Redesigning a helical minibinder against a PadR-like transcriptional regulator

The target is a PadR-like family transcriptional regulator from Clostridia, and the surface addressed here poses a mixed chemical problem. Arginines crowd it, and they call for acidic partners. Between them lie exposed tyrosines and a tryptophan, which favor apolar or aromatic cover, and a loop rich in alanine, glycine and proline offers little beyond its backbone and small apolar patches. A binder has to satisfy charge and grease side by side. The structures are all models, and every effect on binding described below comes from a computed interface score, not from a measurement.

Target sequence: MTREPDAHLHVGPVSERLIQAQLLLLLAEKPAHGYELIQRLNEADFADGEVDVATVYRNLRRMDQEGLLDSRWEAGPAGPARRLYTLTPRGRQVLQAWAVEVQQQMERLENFLRRYRVYAGTPDAAKTKADSSKR

Starting binder, 76 residues: SSDEELAEIAREALSSLFIQLDKAETEEELRELIKAAKALLKRIEDNPGLKEYVDIAEDFLSDAKHKLKLIRKRNQ

Predicted structure:
Amino acid sequence: MTREPDAHLHVGPVSERLIQAQLLLLLAEKPAHGYELIQRLNEADFADGEVDVATVYRNLRRMDQEGLLDSRWEAGPAGPARRLYTLTPRGRQVLQAWAVEVQQQMERLENFLRRYRVYAGTPDAAKTKADSSKR
Amino acid sequence: SSDEELAEIAREALSSLFIQLDKAETEEELRELIKAAKALLKRIEDNPGLKEYVDIAEDFLSDAKHKLKLIRKRNQ
């Protein structure tokens, strides 16, 4: 499956694809109910700003339909009943695929920075810097 | 666009509804949430550009109704 290239132009908020990977990771660490997941996403420092609650539940619905998670109602003796989400074996396999993809993206970003640092140390980059200072 | 504005309204409403559902402990709270979700559905159900929000609102209703059943059983 090939990556969609057009997502490259959006700097900032976490994309819906990345939210799925983050939810998979958090559920692999510990089963959770939906509001708890939102709190953990906001605390995880995966992206700038707060996560959109409706977007999280939309992703949970898609993941459930794809068999990536199970859910059941969990009722405490005195507390409110809440839907508990757990990761399925298929969900763990998809998380592994996401880890490969994230690693590849990191390597591509590292290559970009390596090449930029070479350029930034060249006479052409020094000339651009000196021209900006005189202006 | 009007579709983009309605989508924002739906997103904000659903976010509030899910937060409240998580914390709801009484039949009255759940009945109000179900009423609000049905009102949202009525507002967006005829817009094909908002189908995913319609689906999410229906999922919310299913969960809210199930939670209401659980609370009714505990209160008997």

The starting binder uses two helices. On helix 1, R11 pairs with the target's D52, S15 hydrogen-bonds to the backbone of A54, F18 lies against Y57, I19 against Y35 and V53, and D22 forms a salt bridge with R82. On helix 3, E52 pairs with R62, D55 and D59 with R61, and D63 with R83. I56 rests on R58, while H66, K67 and L70 gather around W73.

Step 1 makes the mutations K67D and L70I, both on helix 3. Predicted affinity falls, and the starting design remains the best design so far. K67 had covered W73 and hydrogen-bonded to the backbone of A81; D67 instead forms salt bridges with R61 and R83. I70 loses L70's contact with W73, and the whole pose shifts. Giving up cover on W73 probably outweighs the new charge pairs.

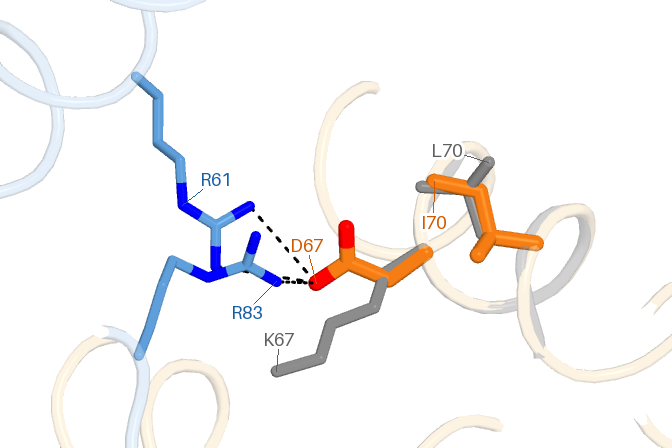
K67D and L70I, with the old side chains in gray, the new ones in orange and the target's R61 and R83 in blue; the old binder is laid onto the new pose. Here and below, any dashes link polar atoms that lie close in one sampled model; the text counts only contacts that most of the models share.

Step 2 brings four helix 3 mutations: E52W, D59T, D63M and R74N. Together they are predicted to impair binding severely, and none is kept. The model no longer places the binder with confidence, so there are no new contacts to read. Three of the replaced residues were acids paired with R62, R61 and R83, and losing that much negative charge opposite arginines is a likely reason.

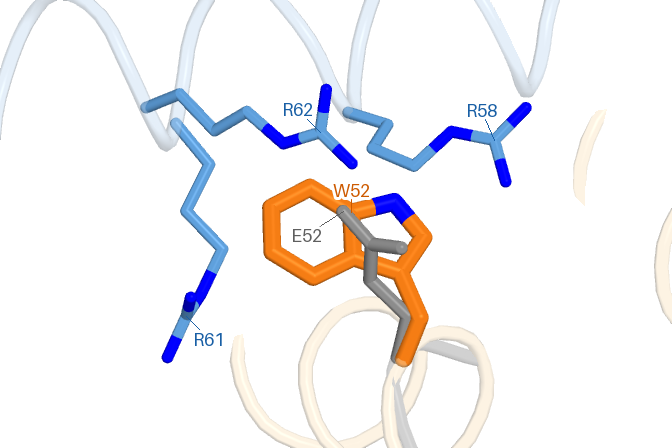
E52W near the target's R58, R61 and R62, with the variant laid onto the earlier design's pose.

Step 3 pairs D55Q with S62D, again on helix 3. This is a predicted gain, and both mutations are carried forward. Q55 gives up the salt bridge with R61 and rests on R58, while D62, where serine had made no steady contact, now pairs with R61. The acid facing R61 has in effect changed position, which may suit the site better, though the two mutations aren't separated.

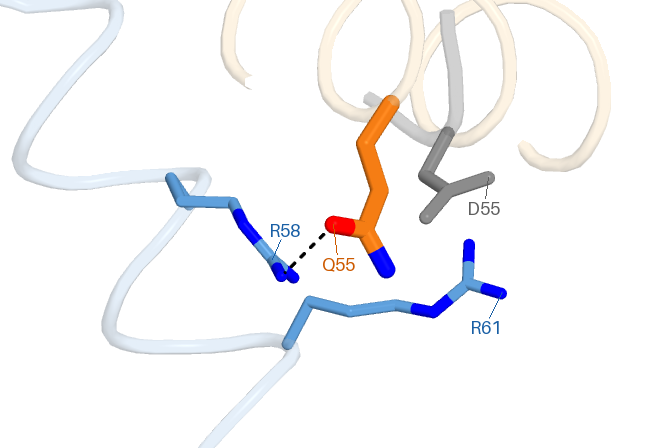
D55Q beside the target's R58 and R61.

Step 4 tests D63E with R74L, near the end of helix 3. A large predicted loss follows, and the best design so far stands. E63 keeps both the contact with W73 and the salt bridge with R83, and R74 had made only a marginal contact with G79. I19 loses V53 and L70 loses W73, but these contacts don't clearly explain so large a drop, or which mutation is behind it.

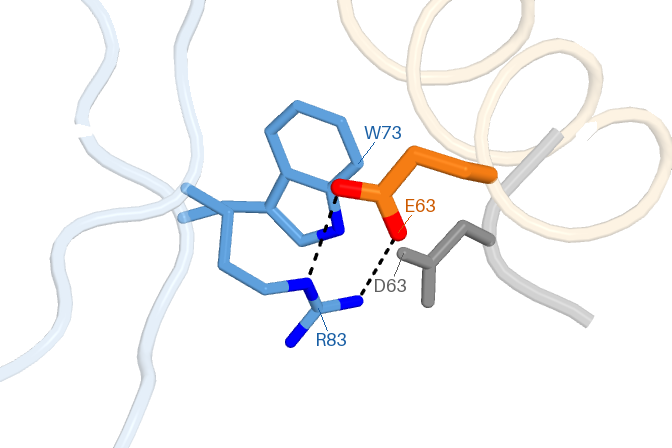
D63E beside the target's W73 and R83.

Step 5 combines F18Y on helix 1 with A24L in the loop that follows. Predicted affinity is much lower, and neither mutation is kept. Y18 still lies against Y57, and L24 loses only a slight touch on P80. The added hydroxyl may be poorly accommodated in an apolar contact, but the listed contacts leave the size of the loss unexplained.

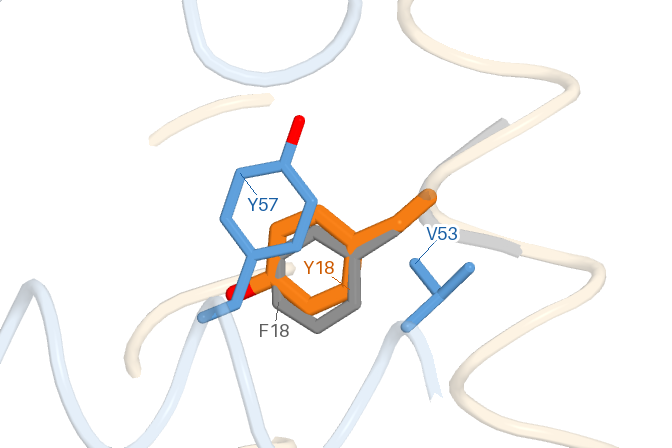
F18Y beside the target's V53 and Y57.

Step 6 joins R11W on helix 1 to I56M on helix 3. The pair is expected to hurt binding badly, and the design is unchanged. W11 trades the salt bridge with D52 for a broad apolar contact with G34, Y35, I38, V53, Y57 and L60, while M56 keeps A54 but exchanges R58 for Y57. The binder settles in a different pose; the bulk of tryptophan may be what displaces it.

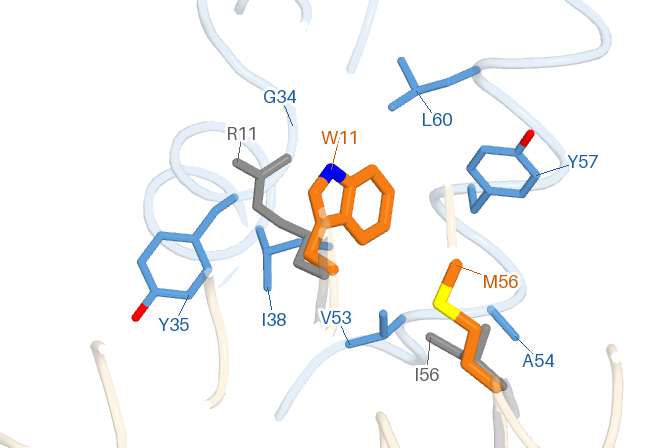
R11W and I56M among the target's G34, Y35, I38, V53, A54, Y57 and L60, with the old binder laid onto the new pose.

Step 7 makes four mutations: D22E on helix 1, A37G on helix 2, and H66E and L70F on helix 3. Predicted affinity is essentially unchanged, so the set isn't adopted. E22 keeps the salt bridge with R82 and adds a hydrogen bond to Y57. E66 pairs with R61 and R83, and F70 reaches from W73 to E74, A75 and A81. Meanwhile R11 loses D52 and D63 loses W73, so gains and losses may roughly cancel.

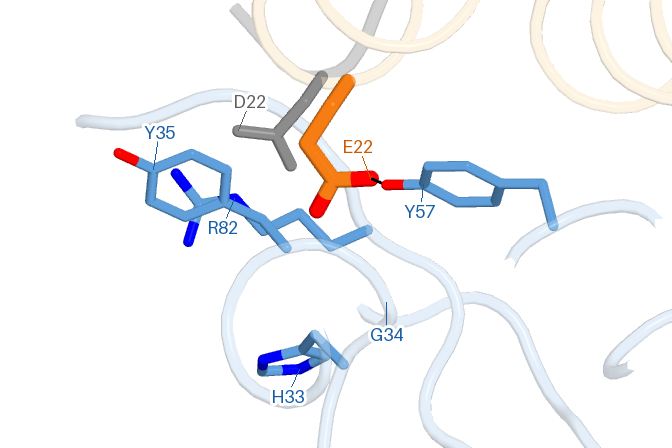
D22E among the target's H33, G34, Y35, Y57 and R82.

Step 8 changes E25D in the loop after helix 1, with I56V and L70Y on helix 3. Binding is predicted to be far weaker, and all three are dropped. D25 keeps P80 and hydrogen-bonds to the backbone of A81; Y70 keeps W73, adds A81 and hydrogen-bonds to the backbone of A75. Against that, V56 loses A54 and H66 loses its hydrogen bond to W73. The contacts alone don't account for the result.

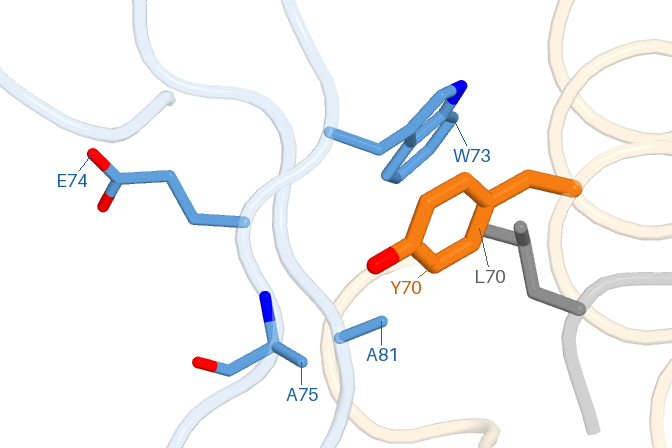
L70Y beside the target's W73, E74, A75 and A81.

Step 9 introduces F18K, D22W and K23W on helix 1, and L70V on helix 3. The predicted loss is large, and nothing is carried forward. No trustworthy placement emerges from the model. K18 would set a charge where phenylalanine had covered Y57, and W22 removes the acid that paired with R82; either could contribute.

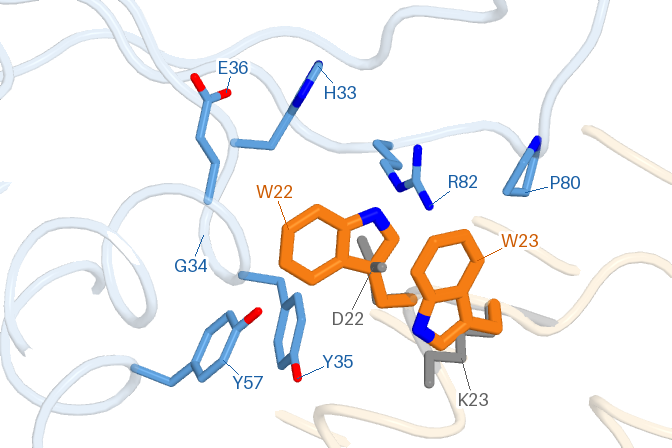
D22W and K23W near the target's H33, G34, Y35, E36, Y57, P80 and R82, with the variant laid onto the earlier design's pose.

Step 10 combines F18W on helix 1, E25Y in the loop, and D63W and H66V on helix 3. Predicted affinity drops sharply, and the best design so far is retained. The binder's position is again uncertain. D63 had paired with R83 and H66 had hydrogen-bonded to W73, so two polar partners disappear together, a plausible part of the cause.

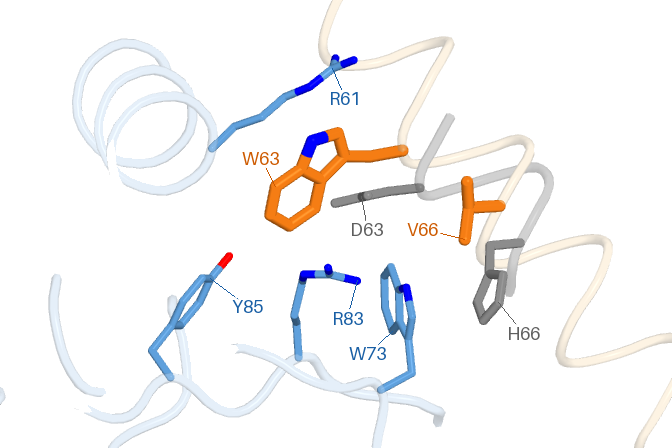
D63W and H66V near the target's R61, W73, R83 and Y85.

Step 11 makes I56V and D63N, both on helix 3. The two are predicted to impair binding strongly, and both are left out. Here too the modelled pose is unreliable. Asparagine is close to aspartate in size but has no charge to offer R83, which is a likely reason, although I56V changes at the same time.

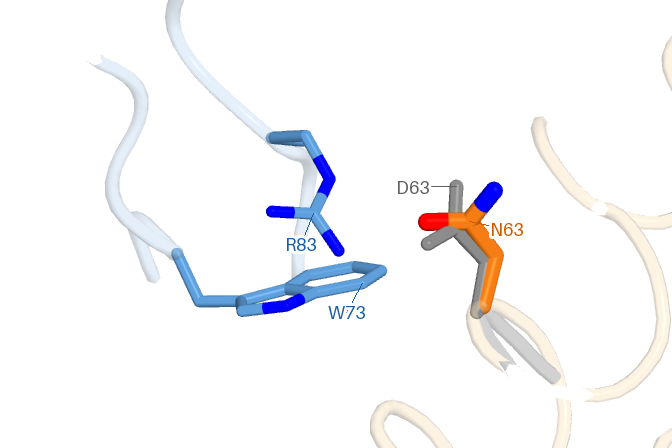
D63N near the target's W73 and R83, with the variant laid onto the earlier design's pose.

Step 12 sets S15G on helix 1 beside D63L on helix 3. Once more a large loss is predicted, and the design stays as it was. The model can't settle on a binding pose. G15 has no side chain to hydrogen-bond with D52 and the backbone of A54, and L63 can't pair with R83. The missing charge is a reasonable suspect, but the two effects aren't separated.

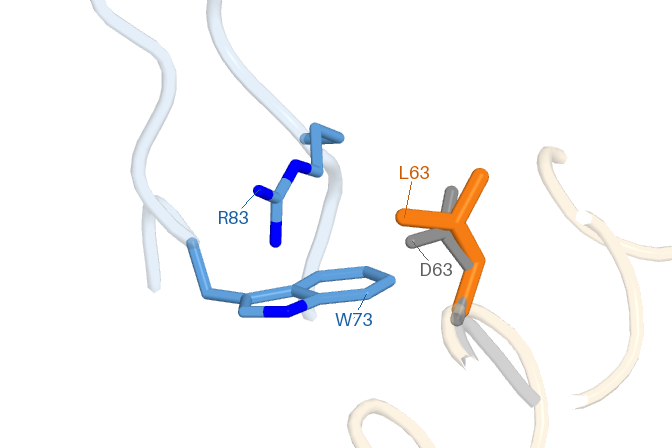
D63L beside the target's W73 and R83.

Step 13 brings together D63E, H66E and L70F on helix 3. The trio is predicted to improve binding, and it becomes part of the best design so far. E63 keeps W73 and R83, E66 adds a second salt bridge with R83, and F70 spreads over W73, E74, A75 and A81. More negative charge beside an arginine and a larger aromatic surface probably both help, in shares that can't be assigned.

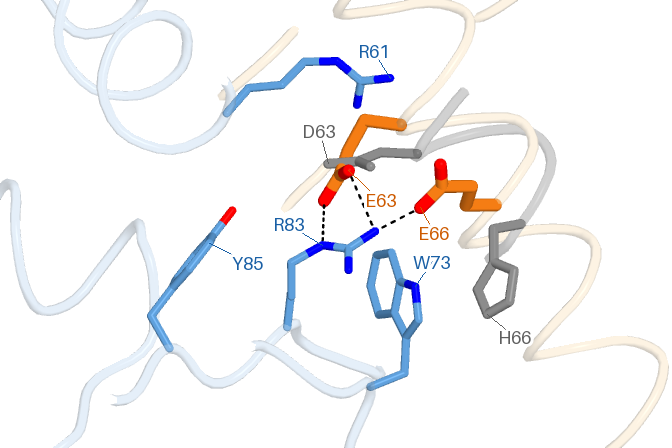
D63E and H66E beside the target's R61, W73, R83 and Y85.

Step 14 alters helix 1 and its following loop with S15G, D22E, K23F and E25L. Predicted affinity rises again, and all four are kept. E22 holds its salt bridge with R82 and adds hydrogen bonds to Y57 and the backbone of Y35. F23 covers Y35 and R82, where lysine had only grazed P80, and L25 keeps G79 and P80. G15 gives up the serine's hydrogen bonds. The added aromatic cover is a likely contributor.

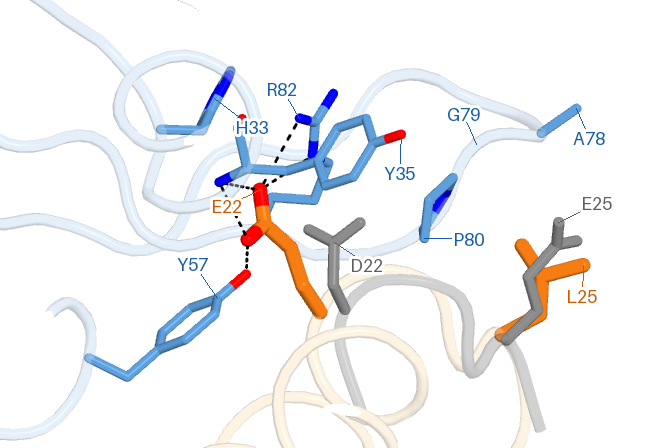
D22E and E25L among the target's H33, Y35, Y57, A78, G79, P80 and R82.

Step 15 tries E52I and I56T on helix 3. No real change is predicted, and neither is adopted. I52 now rests on R58, which E52 had only brushed, while T56 loses most of I56's contact with that same arginine. One contact appears to replace the other.

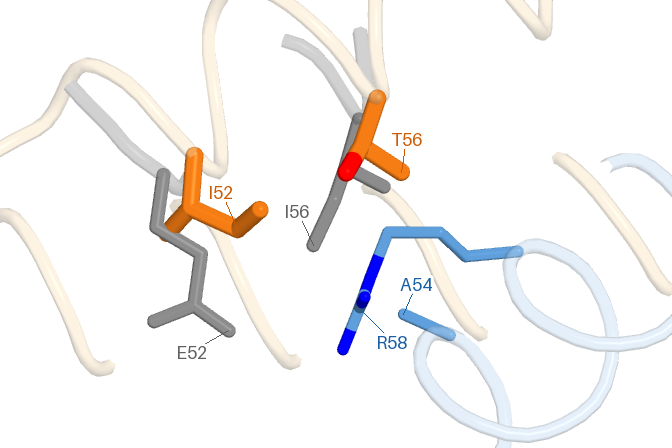
I56T and E52I beside the target's A54 and R58.

Step 16 includes R11Y on helix 1 and K51Q, D62E and F70V on helix 3. Binding is expected to suffer greatly, so the best design so far is untouched. Y11 still contacts D52 but has no positive charge for it, E62 keeps the salt bridge with R61, and position 51 makes no steady contact either way. V70 retains W73 but loses A81; its smaller side chain is one likely weakness.

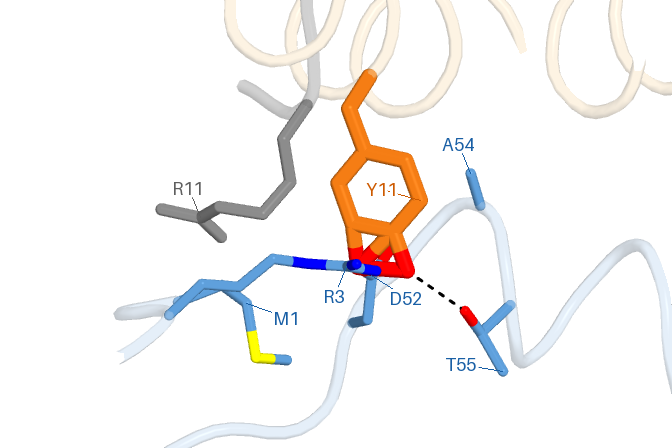
R11Y near the target's M1, R3, D52, A54 and T55.

Step 17 pairs E52I with K65R, both on helix 3. Predicted affinity holds level, and the mutations are not taken up. I52 gains contact with R58, and position 65 makes no steady contact before or after. More apolar contact with R58 seems to add little here.

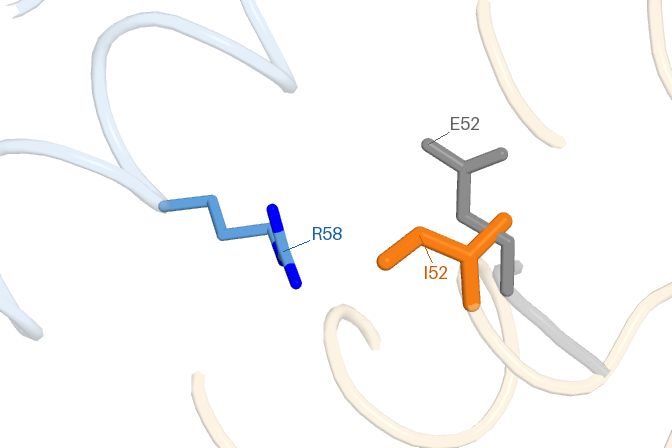
E52I beside the target's R58.

The overall best is therefore the design from step 14, predicted to bind far better than the start. It carries S15G, D22E, K23F, E25L, D55Q, S62D, D63E, H66E and L70F.

Final binder: SSDEELAEIAREALGSLFIQLEFALTEEELRELIKAAKALLKRIEDNPGLKEYVQIAEDFLDEAKEKLKFIRKRNQ

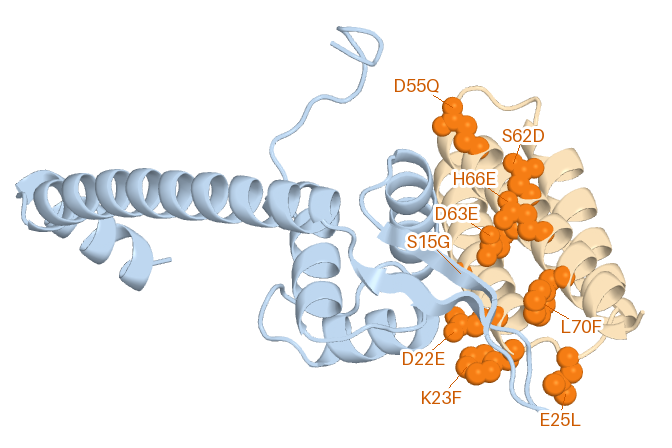
The whole final complex, with the target in pale blue, the binder in pale orange and the side chains that differ from the start as orange spheres.

For this target, the predictions favor acids on the binder wherever arginines wait. Position 63 makes the strongest case: methionine, tryptophan, asparagine and leucine there all sit in sets with large predicted losses, while glutamate belongs to the final design. Glutamate at 22 faces R82, glutamate at 66 faces R61 and R83, and aspartate at 62 faces R61. D59 also lies against R61, and its one replacement, threonine, came in a losing set.

Aromatic cover matters too, but its shape seems to count. Phenylalanine is the favored choice at 70, over W73 and A81; isoleucine, valine and tyrosine there all accompany losses. Phenylalanine at 18, against Y57, was never bettered by tyrosine, tryptophan or lysine. Phenylalanine at 23 and leucine at 25 arrived with a gain, covering Y35 and the G79–P80 loop. K67, which reaches W73 and the backbone of A81, and R11, beside D52, are best left alone.

Position 52 tolerates isoleucine, and 56 accepts threonine in that same company, so neither looks decisive. What to avoid is neutral side chains opposite the arginines, and added bulk or polarity at position 18. Most of these mutations were tested in groups, so each lesson is a well-supported suspicion rather than an isolated effect.